The target is Tospovirus resistance protein C from the Solanoideae, or possibly a single domain of it. Its site is a surface of strands and adjoining loops, where aromatic side chains lie among acidic ones.

Target sequence: MNARLWWRFPNLEELGLNVKVVPEFPLFPIAEVHSHLHFLTLEFSLTELFDSVGWERYCVFPSNLRHLDLATCFLTEEMVLNIARLKKLESLQLSMGFASMRYCWDVTDVEFAALKYLGLFFMQIEEWKASEESFPVLEKLVISGWPGFKEIKEIPPSFADILTLRRIELFDCMESLGVSAMNIKREIEENTGCDSLQVVIEK

The starting design was an 81-residue minibinder: MDREEEEIVKRLERFAEGFDRRDEDVRALRRTARPYFMVSDLIREVEESDGDDDDEKELRKLKKMRKALFRSILRFARRLQ

All structures and outcomes here were computed, with predicted complexes judged at their interfaces, and none was measured.

The binder initially laid helix 2 across the target's F39, E43, D69, Y117 and F121, while helix 3 reached W146, F149 and F171. Each step made substitutions in the binder and was compared with the baseline, the best design up to that point.

The effect of E24→L/L42→E was to reduce predicted binding. On helix 2, E24 had rested against the target's Y117 and formed a salt bridge with K140, while L42 had no consistent partner. The variant could not be placed reliably, so the cause was unclear, and the starting design stayed.

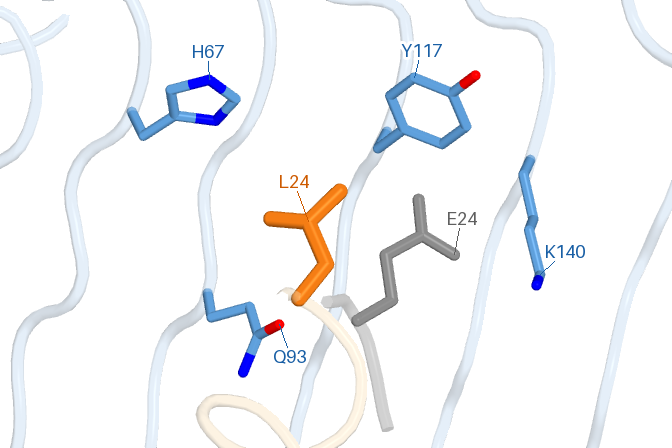
E24→L overlaid on the earlier pose near Y117 and K140, with the old side chain gray, the new one orange and target residues blue. Only one of the repeated predictions is pictured each time, with dashes for its possible hydrogen bonds; the text counts only contacts that most of the models share.

Carrying P35→L/R71→K, the binder was predicted to bind better, and this became the baseline. L35 kept proline's contact with the target's M96, and leucine should sit more comfortably within a helix. On helix 3, R71 had only grazed the target's D172, whereas K71 formed a salt bridge with it, which the binder's R75 gave up. Either substitution could have supplied the gain.

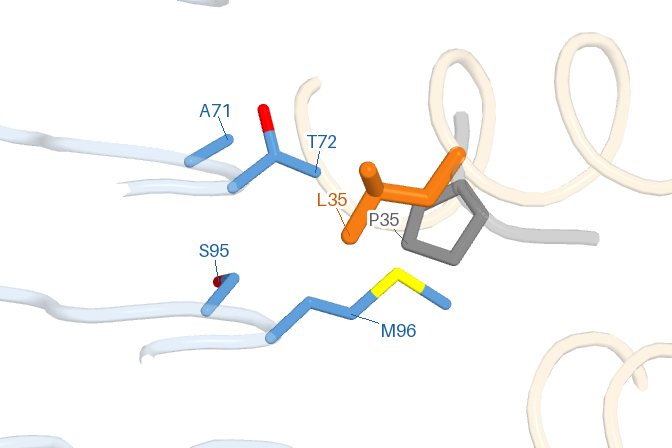
P35→L beside the target's A71, S95 and M96.

R22→E/R27→L left a much weaker predicted binder and was discarded. The loop residue R22 had merely brushed the target's E14, but R27 on helix 2 had lain against F39 and Q93, hydrogen-bonded to H67 and S91, and paired with D69. Leucine cannot make those polar bonds and may have been too small to compensate, though no dependable pose emerged to check this.

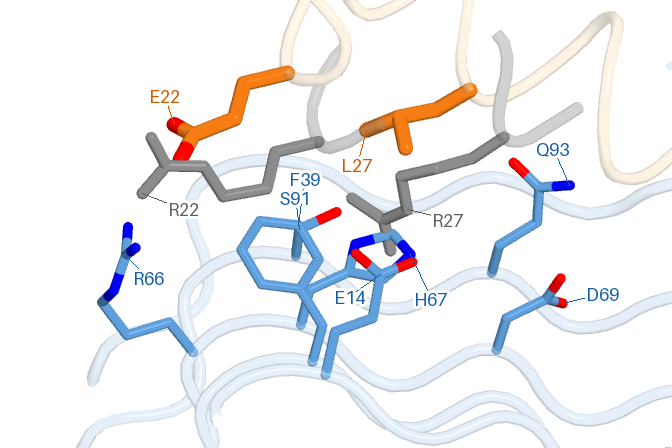
R22→E/R27→L with the target's E14, F39, H67, D69 and Q93.

Introduced into the baseline, R27→Y/M65→L sharply loosened predicted binding and was dropped. Besides removing the R27 salt bridge, it put a branched side chain where the flexible M65 of helix 3 had met the target's W146 and F149. The placement was again uncertain, and the two effects could not be separated.

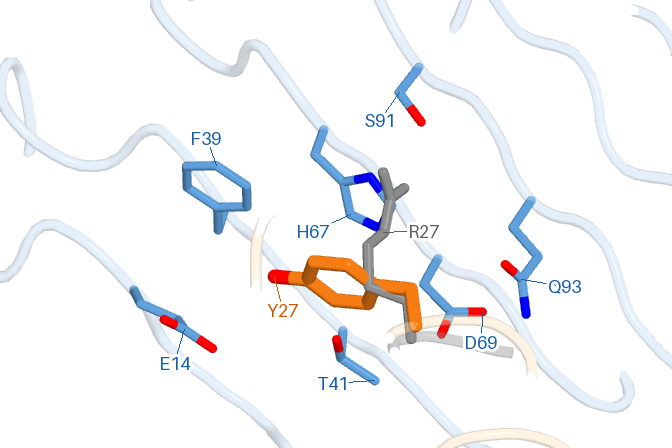
R27→Y near the target's F39, H67, D69 and Q93.

R27→W/L42→E/E58→R/A68→Q was probably tighter by prediction, and all four were carried forward. W27 spread over the target's F39, L68, D69, S91, Q93 and Y117, replacing the salt bridge to D69 with a hydrogen bond. The broad indole apparently suited this patch. On helix 3, Q68 settled against the target's W146 and P147, where alanine had offered little. E42 remained marginal and R58 found no stable partner, so the contacts pointed to positions 27 and 68 without isolating either.

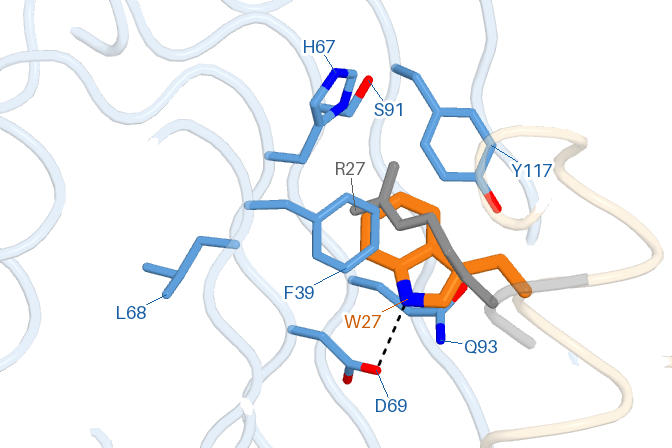
R27→W among the target's F39, L68, D69, Q93 and Y117.

With E24→T/R34→Y, predicted engagement fell far below the baseline, which was retained. T24 still touched the target's Y117 but made only a hydrogen bond to K140. On helix 2, Y34 exchanged arginine's salt bridge to E43 for simple contact and a hydrogen bond to N18. Losing a positive charge beside E43 was a plausible cost, though threonine's poor helix propensity may also have mattered.

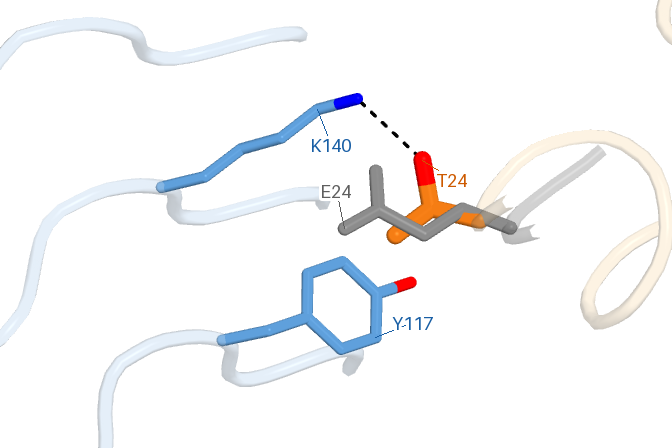
E24→T beside the target's Y117 and K140.

The binder bearing D20→S/F70→Y was expected to bind worse and was set aside. Neither the loop position 20 nor position 70 on helix 3 held a steady target contact before or after. The binder's R22 lost a salt bridge to the target's E14, but the contacts did not really explain the result.

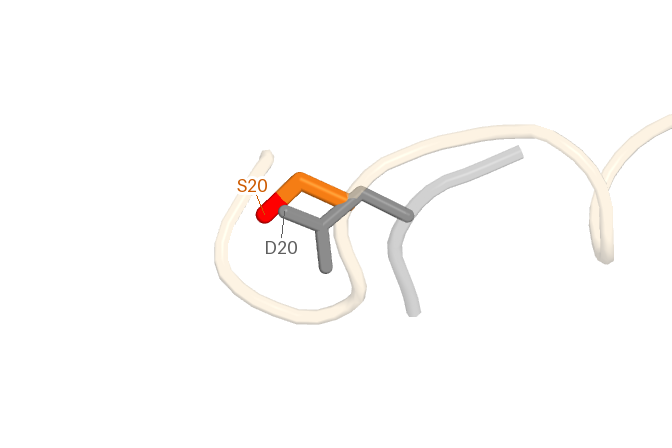
D20→S, with no target residue close enough to be drawn.

E24→L/T32→F made a far stronger predicted binder and became the baseline. Threonine at 32, on helix 2, had reached only the target's F122, while phenylalanine engaged both F121 and F122, a natural match of aromatic rings. L24 stayed against Y117 without the K140 salt bridge, so that bridge was dispensable here. The binder's V39 also gained contact with the target's L46, and M65 with M96. E24→L had been in a losing pair in the first step, a reminder that a combined result cannot be assigned to each member.

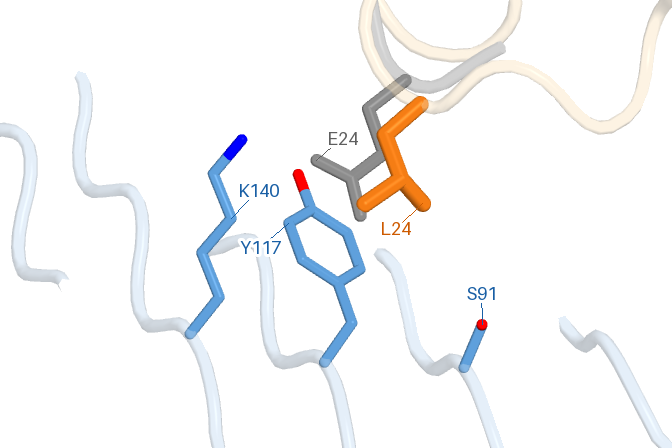
E24→L near the target's S91, Y117 and K140.

Predicted binding was preserved with L24→V/Q68→L, and the baseline stood. V24 still met the target's Y117. L68 covered F122, W146, P147 and D172 as glutamine had, without its hydrogen bond to D172. This suggested that filling the space at 68 mattered more than that bond.

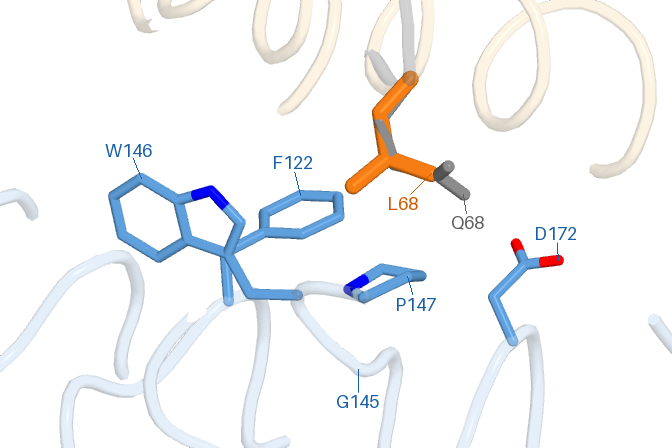
Q68→L among the target's F122, W146, P147 and D172.

K64→Q/S72→N was probably indistinguishable from the baseline in predicted binding and was not kept. Both helix 3 positions had been peripheral. Q64 now hydrogen-bonded to the target's W146 and N72 to S144, while the W27 backbone lost a bond to Q93. New hydrogen bonds may yield little when they merely replace bonds to water.

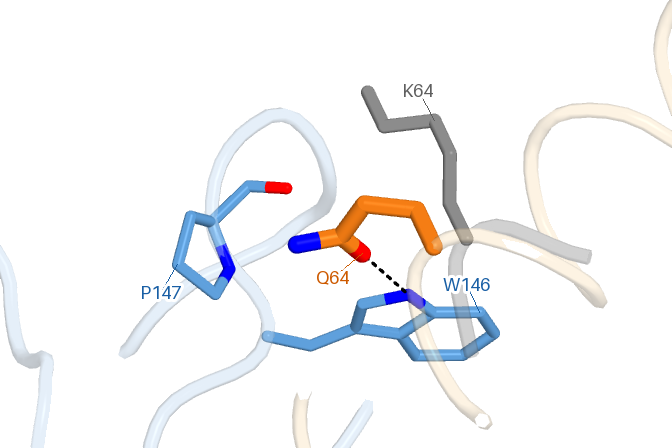
K64→Q beside the target's W146 and P147.

The effect of M38→V/R79→Y was lower predicted binding, so neither was retained. On helix 2, the shorter V38 kept the target's E43 but no longer reached L46. On helix 3, Y79 escaped arginine's proximity to the like-charged K140, hydrogen-bonded to R167 and E169, and lay against F171, V200 and E202, but surrendered the E169 salt bridge. The added contacts seemingly did not repay the losses.

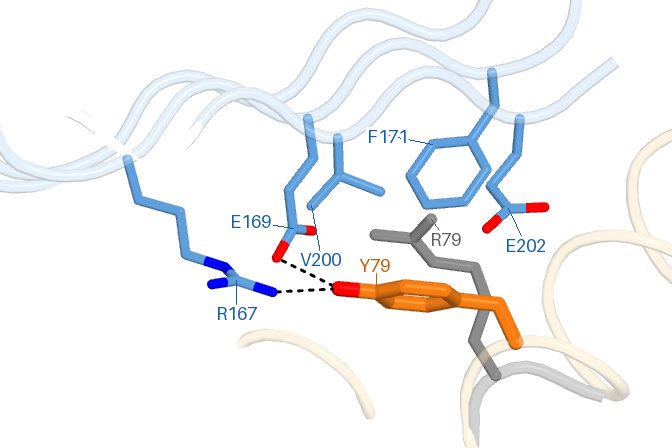
R79→Y near the target's R167, E169, F171 and E202, with the old binder overlaid on the new pose.

Carrying R22→E/K61→I, the binder was modelled to bind like the baseline, which stayed. E22 only skimmed the target's H67, and I61 on helix 3 kept F149 while losing W146. The tolerance of E22 here suggested that R27→L had been the costlier half of their earlier pairing, although the background had changed.

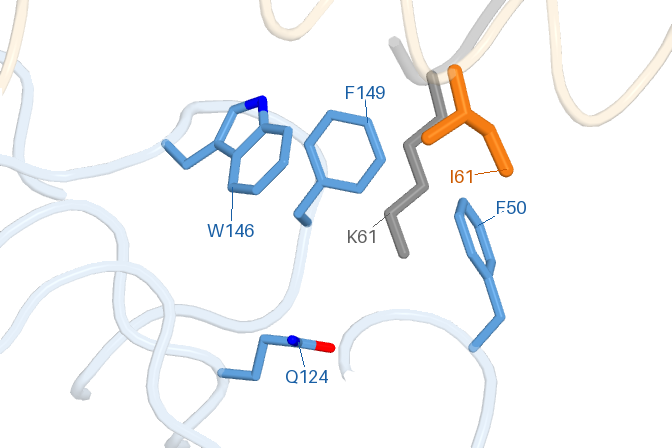
K61→I near the target's W146 and F149.

Q68→Y/S72→K left a far weaker predicted binder and was rejected. Y68 retained only the target's P147, losing F122, W146 and D172. K72 reached F122 and formed a salt bridge with D172, while the binder's K71 lost its close fit against that aspartate. Since glutamine and leucine both fitted at 68, the ring may have been too bulky, or the two enlarged side chains may have crowded each other.

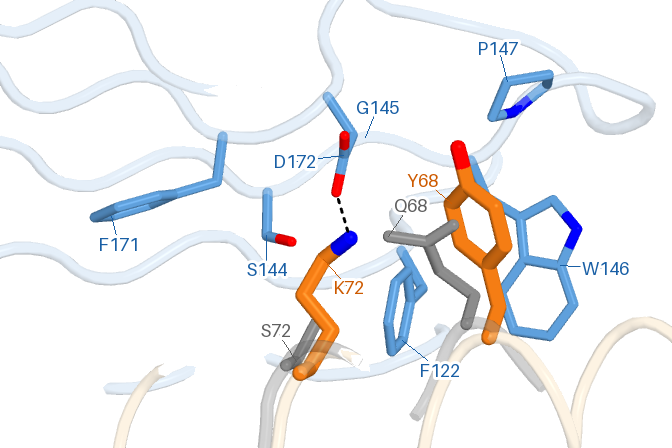
Q68→Y/S72→K with the target's F122, W146, P147 and D172.

Built into the baseline, R31→I/R75→N greatly loosened predicted binding and was not adopted. R31 on helix 2 had formed salt bridges with the target's E43 and D69, and R75 on helix 3 with D172 and E202 while lying against F171. The binder shifted pose, with I31 meeting M96 and N75 making no lasting contact. The arginines likely helped anchor the helices to these acidic patches.

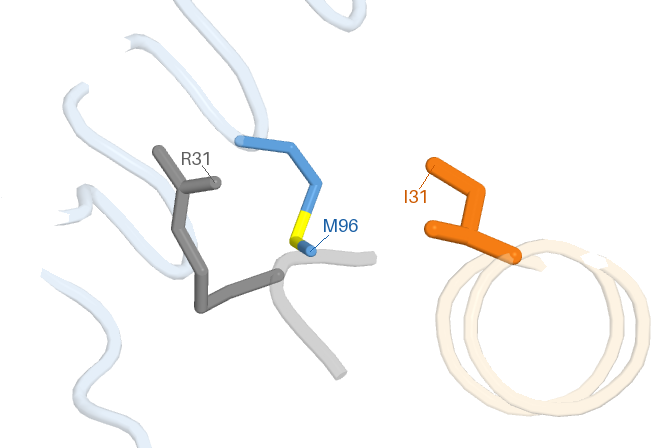
R31→I near the target's M96, with the old binder overlaid on the new pose.

L24→I/R34→H/R58→W/R75→Y was probably much looser by prediction, and the baseline remained. The pose changed, taking residue 24 from the target's Y117 to F171. H34 and Y75 offered hydrogen bonds to E43 and D172 in place of salt bridges, and W58 picked up T47 and F50. The lost charges fitted the earlier setbacks at 34 and 75, though neither was tested alone.

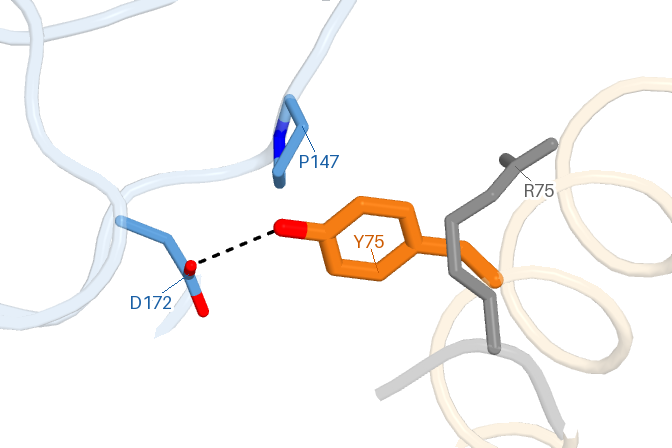
R75→Y near the target's P147 and D172, with the old binder overlaid on the new pose.

The best design came from the eighth step and carried E24→L/R27→W/T32→F/P35→L/L42→E/E58→R/A68→Q/R71→K. Its interface was confidently modelled, and it was predicted to bind far better than the start.

Final sequence: MDREEEEIVKRLERFAEGFDRRDLDVWALRRFARLYFMVSDEIREVEESDGDDDDEKRLRKLKKMRKQLFKSILRFARRLQ

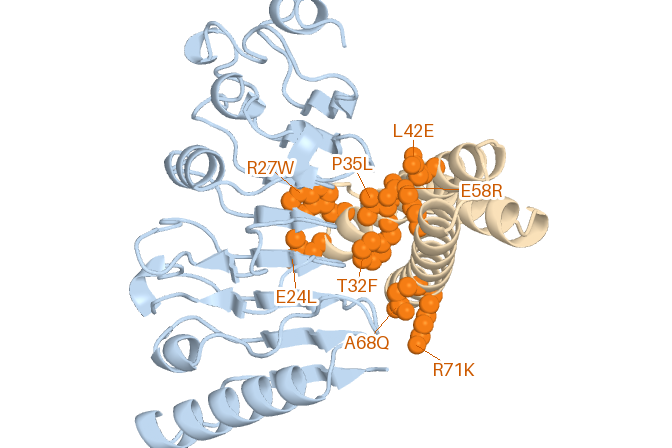
The final complex, with the target pale blue, the binder pale orange and side chains that differ from the start as orange spheres.

For this target, the predictions favored hydrophobic coverage held between positive charges. On the binder's helix 2, that meant tryptophan at 27 across the target's F39 and Y117, phenylalanine at 32 against F121 and F122, leucine or valine at 24, leucine at 35 by M96, and methionine at 38 reaching L46. On helix 3, it meant methionine at 65 and glutamine or leucine at 68, beside W146. Binder arginines at 31, 34, 75 and 79, with lysine at 71, answered the target's E43, D69, E169, D172 and E202. With the caveat that substitutions always came in groups, the predictions argued against neutralizing those arginines, placing leucine or tyrosine at 27, shortening 38, or crowding 68 and 72 together.